# Designing a minibinder for a Nonomuraea aridisoli phospholipase

The surface our binder covers on this phospholipase from Nonomuraea aridisoli is a helix and its neighbouring loops, where small alanines and glycines lie among aromatic side chains and arginines. Every structure and outcome here is computed, with the predicted interface judged in place of any measurement.

The target sequence: MTACAPSTAAVASVASAVVESGHPSVAAVSSVRVVTMEQKLAALAVLTQPTTAGATTWRAAWERRASLTEFGFDWSSDLCSGAMDMPLTFDFRMPCRRHDFGYRNYRSVGRFAEHKARVDNAFLFDMRTVCARVKGVREATCRGIAWSYYQAVRRFGSLARNQDTARVPGV

The starting binder, a chain of 72 residues with three helices: GFDEFLDRLEEKLDREFDEKFGPYQKKFEELLEAGDEKGAREIKRKKIFNNIPMYPKAFAANYEPFLEEERR

Modelled complex:
């Protein structure tokens, strides 16, 4: 069973914030609104889904990140961390940025262990979306590289041994 | 079919990943148990992530002929 999908209210809240950040005259002065932790976690859930909607919503937010400030997100990224950003010309830069976003922001709110697996799955989803742009041998090559990157983050993406890639006990 | 090949490819990559990175995984875990977060991060970047690109080149050499046979 996949993790629960974000609520309709959470989806609408993130979409509304993204639209407002792009509207110049409303960029008003709005007092810097500090959302609650609950609201921030709901937005993180929307932005880290292993789905087209999650990736598309995240990309829109990333493009407007300079003015999307109410959630206090960390948008920094070292791209693919030492692995190649564009192995054999397959462009994994945006997948790596979204993965960094999930890791850094869930660490910031103290919920990393709980959400790491879904964030890693979104990374694989995003890389496979890149791979789907080519056919045949090139697609298979891309999928193999993506799988290797995914396994690397599954095993080495946390600095806490017992919190990383926790499998469901009993399997 | 092509989907079956992709499944077999992933299984093969898991085995090769374990063989290539097993010693570094053990060292990484030892550093974490010792509380050496900086050392663990360095092994991860320098010995694991820095070496993944070697898979694309070796992968193409090992798997492209297989893909051509499966398409026939």

Each round makes substitutions in the best design so far and is compared with it. Residues numbered above 72 belong to the target, the others to the binder.

## Around the target's Ala152 and Phe156

The binder's Phe17 lies against the target's Gln151, Ala152, Arg155 and Phe156, while Lys57 has no lasting partner. How would Phe17→Leu with Lys57→Phe change the interaction? It is predicted to weaken greatly, and no reliable placement emerges. Leucine may be too small for this broad patch, though the other substitution could contribute.

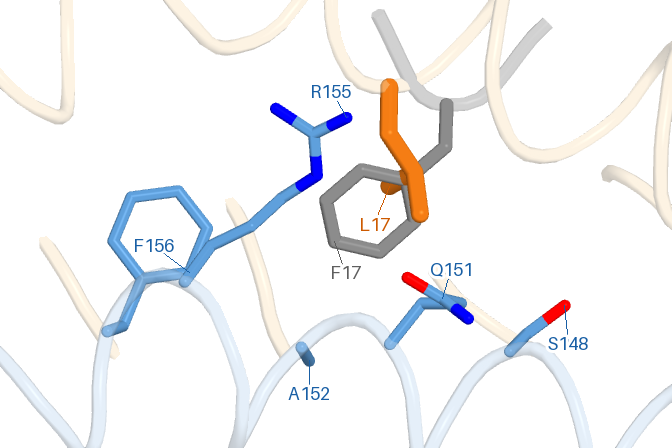
Phe17→Leu near Gln151, Ala152, Arg155 and Phe156, with the old side chain gray, the new one orange and the target's residues blue. Dashes in these pictures mark polar contacts in a single prediction; the description keeps to bonds found in a majority of the models.

On the second helix, Ile48 touches the target's Phe156, and Phe49 covers Ser81, Gly82, Ala83 and Ala152. Would Ile48→Leu with Phe49→Asp bind more weakly or more strongly? More weakly, the prediction says. Leu48 still meets Phe156, but Asp49 finds no regular partner and the binder moves. A short, charged group is probably a poor cover for these small, uncharged residues.

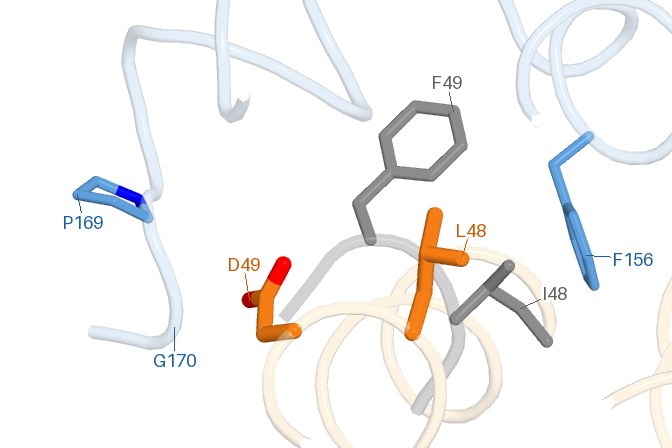
Phe49→Asp and Ile48→Leu near Phe156, Pro169 and Gly170, with the old binder laid onto the new pose.

Now take Ile48, on Phe156, together with Leu67, on the target's Val137. What do Ile48→Arg and Leu67→Asp do to the bound state? The modelled complex is severely destabilised, leaving no trustworthy arrangement to inspect. Both substitutions put charge into a nonpolar contact, so either could be responsible.

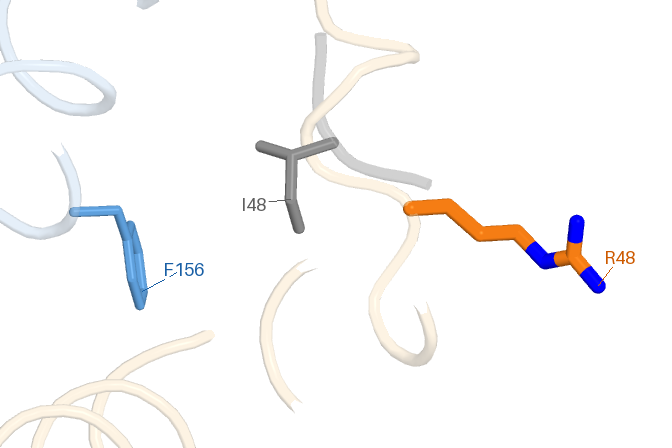
Ile48→Arg beside the target's Phe156.

Asp18 forms a salt bridge with the target's Arg155, and Phe49 spans Ser81 to Ala83 and Ala152. How do Asp18→Asn and Phe49→Tyr affect the favourability of binding? It is computed to go down. Asn18 hydrogen-bonds to Arg155 without the attraction of opposite charges, and Tyr49 keeps only Ala152. Phe17 also lets go of Gln151. The lost charge and the added hydroxyl may both cost something.

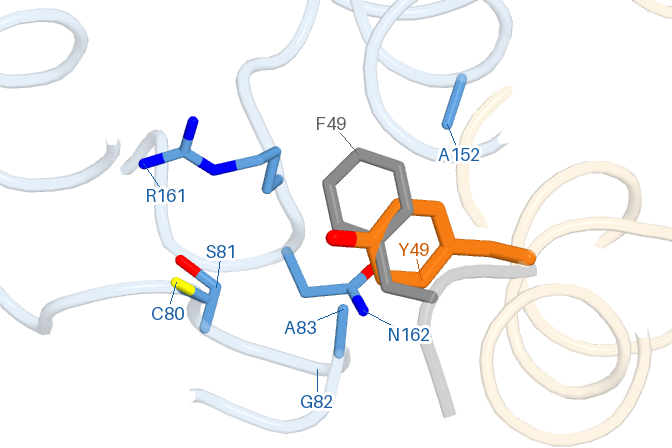
Phe49→Tyr near Ser81, Gly82, Ala83 and Ala152.

Phe2 rests on the target's Glu139, and Phe17 on the patch around Ala152. What should we expect from Phe2→His with Phe17→Tyr? Binding is expected to diminish, and the binder's position becomes uncertain. Both rings become more polar, which may suit these contacts poorly.

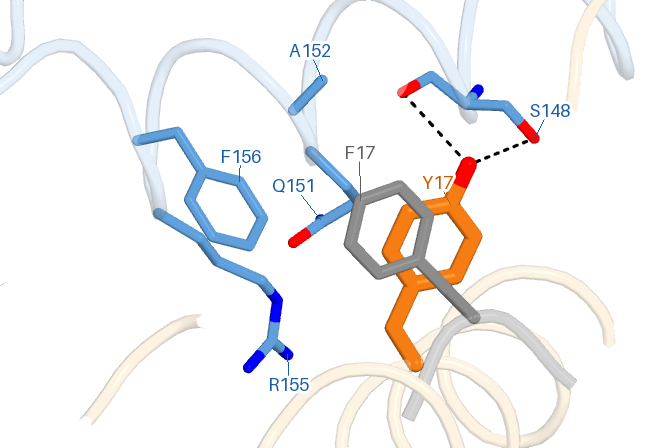
Phe17→Tyr near Gln151, Ala152, Arg155 and Phe156.

Arg41 leans on the target's Leu159, and Phe49 again covers the Ser81 loop and Ala152. How would Arg41→Ala with Phe49→Val change the interaction? The model has it weakening. Ala41 loses touch with the target, and Val49 reaches only Gly82. Both side chains seem too short to fill the space they inherit.

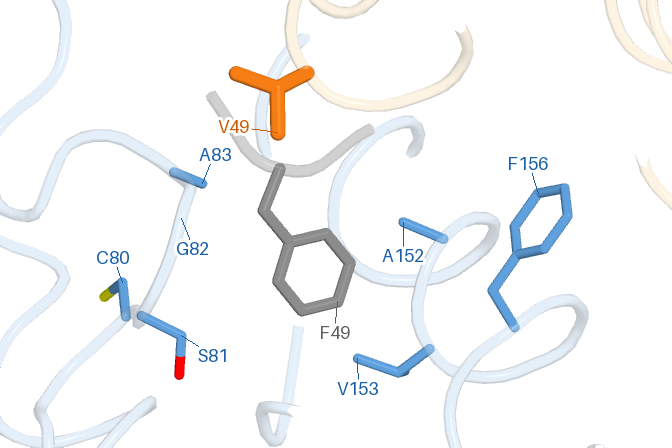
Phe49→Val near Ser81, Gly82, Ala83 and Ala152.

## From Trp147 to Val137

Glu10 pairs with the target's Arg128 and lies against Trp147, which Asp14 both touches and hydrogen-bonds to. Would Glu10→Leu with Asp14→Gln bind more weakly or more strongly? Far more weakly, by prediction, with no dependable binding position. Removing these negative charges plausibly hurts on a face lined with arginines.

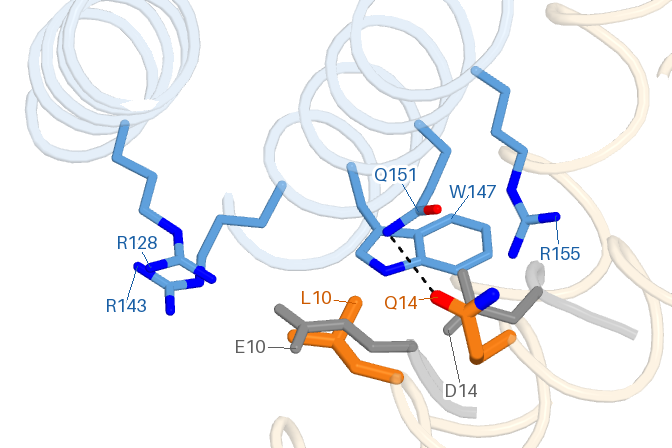
Asp14→Gln and Glu10→Leu near Arg128, Trp147 and Arg155.

Tyr55, in a binder loop, makes no consistent contact, and Leu67 touches the target's Val137. How would you describe the effect of Tyr55→Ser and Leu67→Val on the bound state? Its computed stability is about unchanged. Ser55 stays free, Val67 meets Val137 and Ala140, and Pro53 picks up Tyr149. One aliphatic side chain apparently serves as well as the other here. We keep the starting design.

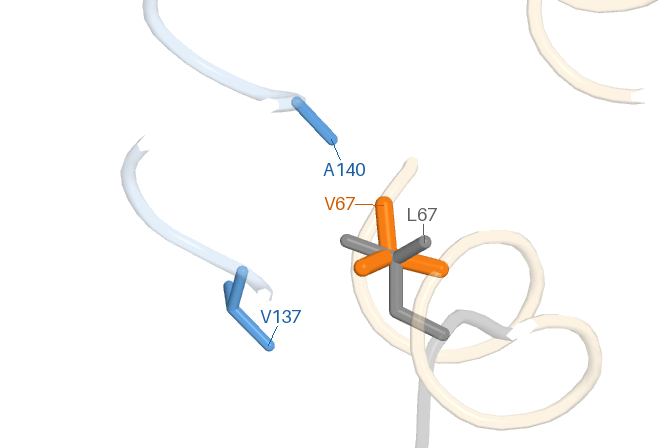
Leu67→Val beside Val137 and Ala140.

Return to Glu10, on Arg128 and Trp147, and add Phe59, which sits on the target's Ala140. How is the favourability of binding affected by Glu10→Gln and Phe59→Leu? It falls steeply in the prediction, which cannot place the binder with confidence. Glutamine keeps glutamate's size without its charge, so suspicion again falls on the Arg128 salt bridge, although Phe59's ring is gone too.

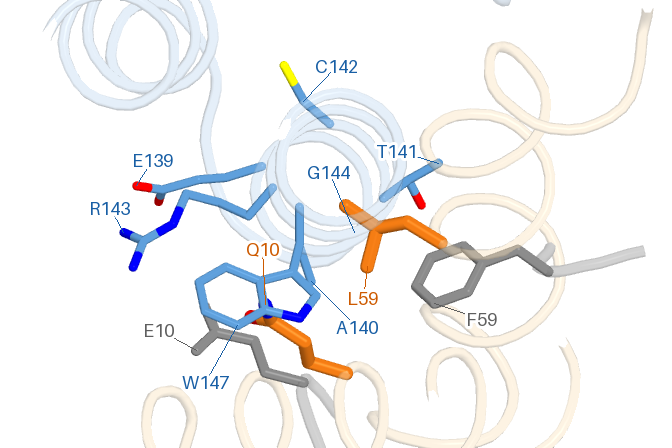
Glu10→Gln and Phe59→Leu near Ala140, Arg143 and Trp147, with the variant laid onto the earlier design's pose.

## The loop around Leu159

Leu32 touches the target's Leu159, while Tyr55 has no fixed partner. What is the expected effect of Leu32→Phe with Tyr55→Lys? Binding is expected to diminish. Phe32 reaches Leu159 and Ala160, Lys55 stays unengaged, and Pro56 gains Met84. These contacts do not account for the decline.

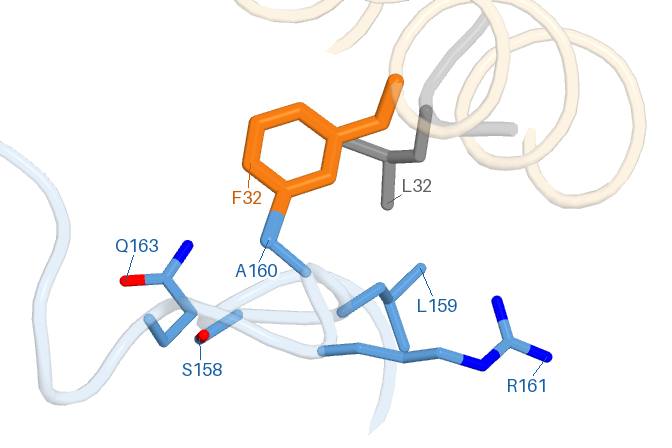
Leu32→Phe near Leu159 and Ala160.

Asp3 holds no steady contact, and Lys44 lies on the target's Phe156 while hydrogen-bonding to its backbone. How would Asp3→Glu with Lys44→Arg change the interaction? It is predicted to strengthen. Glu3 forms a salt bridge with Arg143, and Arg44 hydrogen-bonds to the backbones of Phe156 and Gly157 while resting on Phe156 and Leu159. Phe49 trades Ala83 for Phe156. Glutamate's extra reach and arginine's broad hydrogen-bonding tip could each help. Both are carried forward in the best design so far.

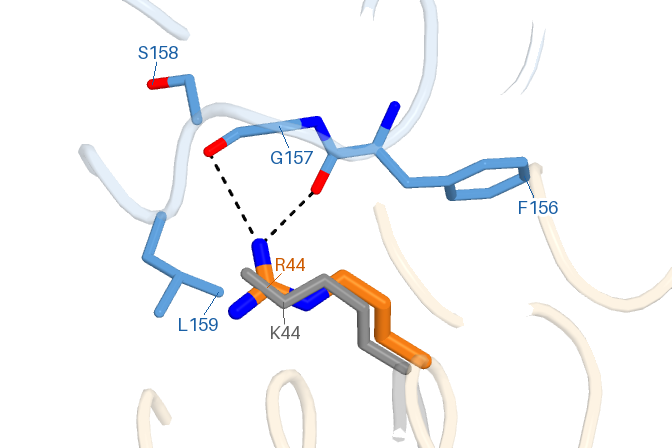
Lys44→Arg near Phe156, Gly157 and Leu159.

## Along the target helix and the Ser81 loop

In this design, Phe2 touches the target's Ala140, and Asp14 still touches and hydrogen-bonds to Trp147. Would Phe2→Thr with Asp14→Glu bind more weakly or more strongly? The prediction is weaker binding. Thr2 comes away from the target, while Glu14 leaves Trp147 to lie on Gln151 and form salt bridges with Arg154 and Arg155. Losing the ring, the tryptophan contact or both may outweigh the new charge pairs.

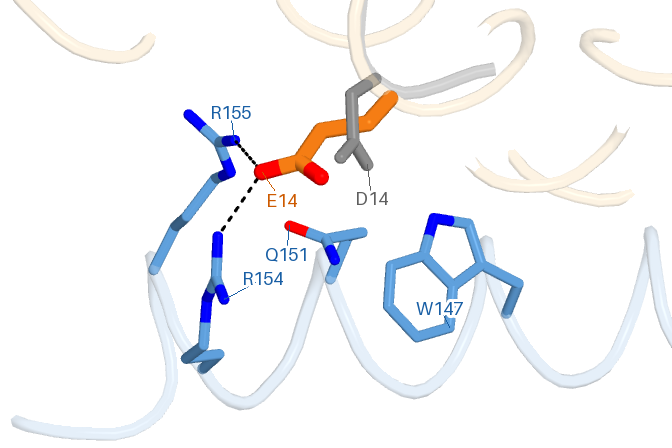
Asp14→Glu near Trp147, Gln151, Arg154 and Arg155.

Asp14 is on Trp147 as before, and Asn50 only grazes the target's Gly82. What do Asp14→Glu and Asn50→Ser do to the bound state? The modelled complex is greatly stabilised. Glu14 lies on Gln151 and pairs with Arg155, while Ser50 brushes Gly82 and Ala83. Glu10 gains a backbone hydrogen bond with Trp147, and Arg45 regains Asp78 and Ser81, though Arg41 leaves Leu159.

The longer acid seems suited to reaching Arg155, and the smaller serine may let the second helix settle against the loop. Neither is tested alone, but the contrast suggests that losing Phe2 hurt the previous round. We carry both forward as the best design so far.

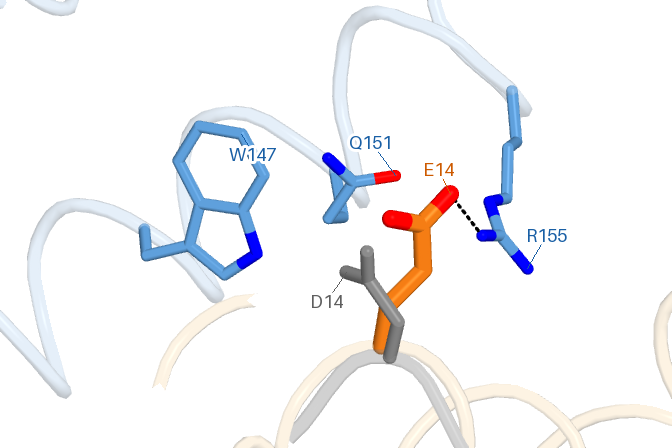
Asp14→Glu near Trp147, Gln151 and Arg155.

Glu29 has no regular partner, and Phe49 now touches the target's Ser81, Ala83, Ala152 and Phe156. How do Glu29→His and Phe49→Leu affect the favourability of binding? It is computed to drop sharply. His29 hydrogen-bonds to the backbone of Arg155, but Leu49 scarcely reaches Ala152. The binder shifts, Arg44 loses Gly157, and Arg45 loses Asp78 and Ser81. Phe49's ring may be what seats this helix.

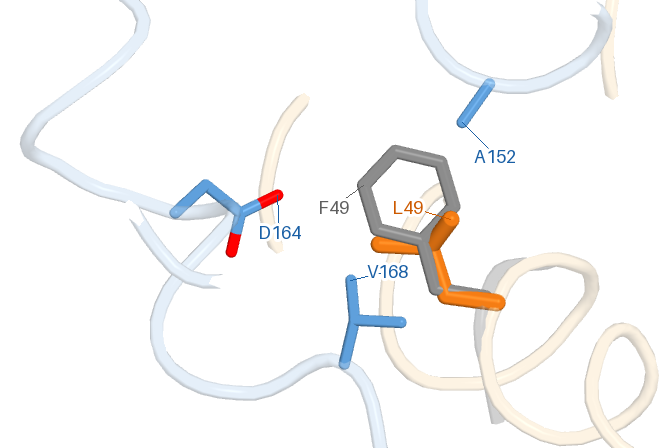
Phe49→Leu near Ala152, Asp164 and Val168, with the old binder laid onto the new pose.

Phe2 covers the target's Glu139 and Ala140, while Arg45 pairs with Asp78 and lies along Ser81 and Gly82. What should we expect from Phe2→Leu with Arg45→Glu? Binding is expected to diminish greatly. Leu2 just skims Glu139, and Glu45 only brushes Ser81 and Gly82. Glu3 loses its salt bridge to Arg143, and Met54 leaves Met84 and Pro87. An acid facing Asp78 probably turns attraction into repulsion, while the smaller Leu2 may loosen the first helix.

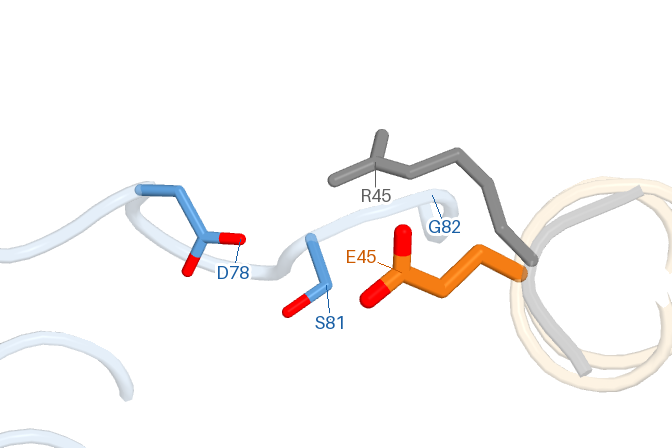
Arg45→Glu near Asp78, Ser81 and Gly82.

Phe17 and Phe49 share the target's Ala152 and Phe156, with the first also on Gln151 and Arg155 and the second on Ser81 and Ala83. How would Phe17→Leu with Phe49→Leu change the interaction? It is predicted to weaken greatly. Leu17 meets only Ser148 and Gln151, and Leu49 makes glancing contact with the Ser81 loop. The binder slips, again breaking the links of Arg44 to Gly157 and Arg45 to Asp78, and Glu3 comes near the like-charged Glu139. Leucine is hydrophobic, but seems to lack the flat breadth these sites need.

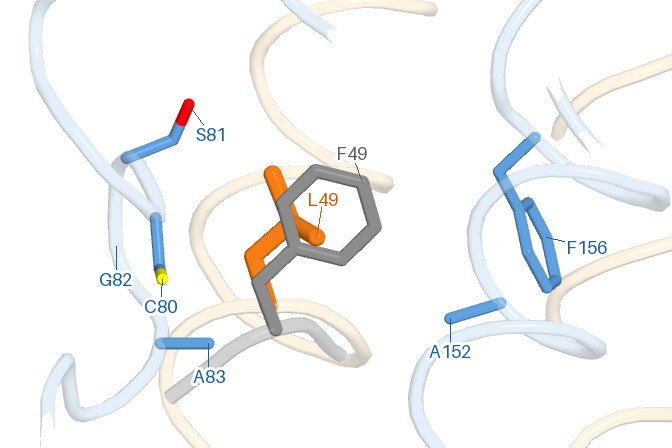
Phe49→Leu near Ser81, Gly82, Ala83, Ala152 and Phe156.

Leu6 sits on the target's Ala140 and Arg143, and Glu37 on Leu159. Would Leu6→Tyr with Glu37→Tyr bind more weakly or more strongly? Much more weakly, according to the model. The tyrosines keep those partners and Tyr37 adds Gln163, but the binder is displaced. Despite new contacts elsewhere, Phe2 leaves Glu139 and Ala140, and Glu10 loses its hydrogen bond with Trp147. The added bulk may force the binder out of its fit.

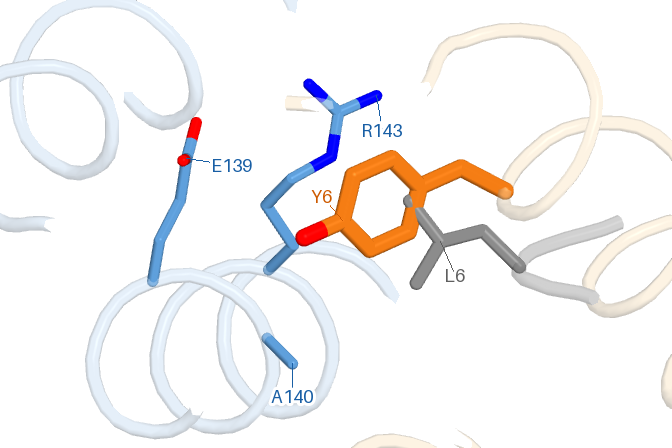
Leu6→Tyr near Glu139, Ala140 and Arg143.

## What this target wants

The best design overall carries Asp3→Glu, Asp14→Glu, Lys44→Arg and Asn50→Ser. Its interface is confidently modelled, and its predicted binding is far better than that of the start.

Its sequence: GFEEFLDRLEEKLEREFDEKFGPYQKKFEELLEAGDEKGAREIRRKKIFSNIPMYPKAFAANYEPFLEEERR

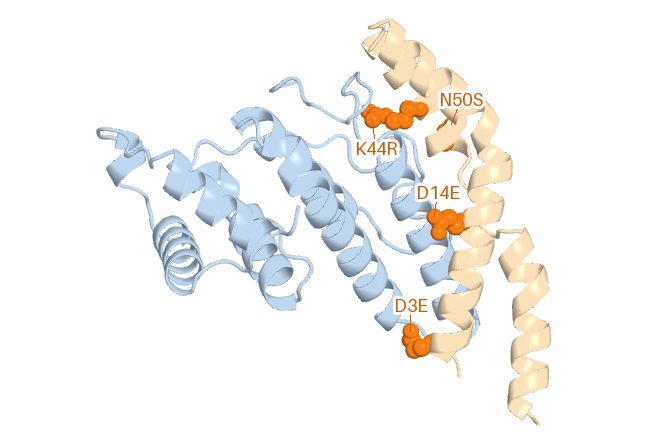
The whole final complex, with the target pale blue, the binder pale orange and the side chains that differ from the start as orange spheres.

Because substitutions come in pairs, what any one position needs is an inference. The predictions favor phenylalanine at binder positions 17 and 49, around the target's Ala152 and Phe156, and at 2 and 59, over Ala140. They favor keeping aliphatic side chains at 6, 32 and 48, while 67 appears to accept leucine or valine.

Around this nonpolar centre, they favor complementary charges. Glu3 faces the target's Arg143, Glu10 faces Arg128, and Glu14 and Asp18 face Arg155. On the second helix, Arg45 meets Asp78, Arg44 holds the backbone of Phe156 and Gly157, and a small serine sits at 50.

The predictions argue against shrinking those phenylalanines or making them polar, neutralising the acids, reversing the charge at 45, putting charge into nonpolar contacts, and adding bulky rings where smaller side chains already fit.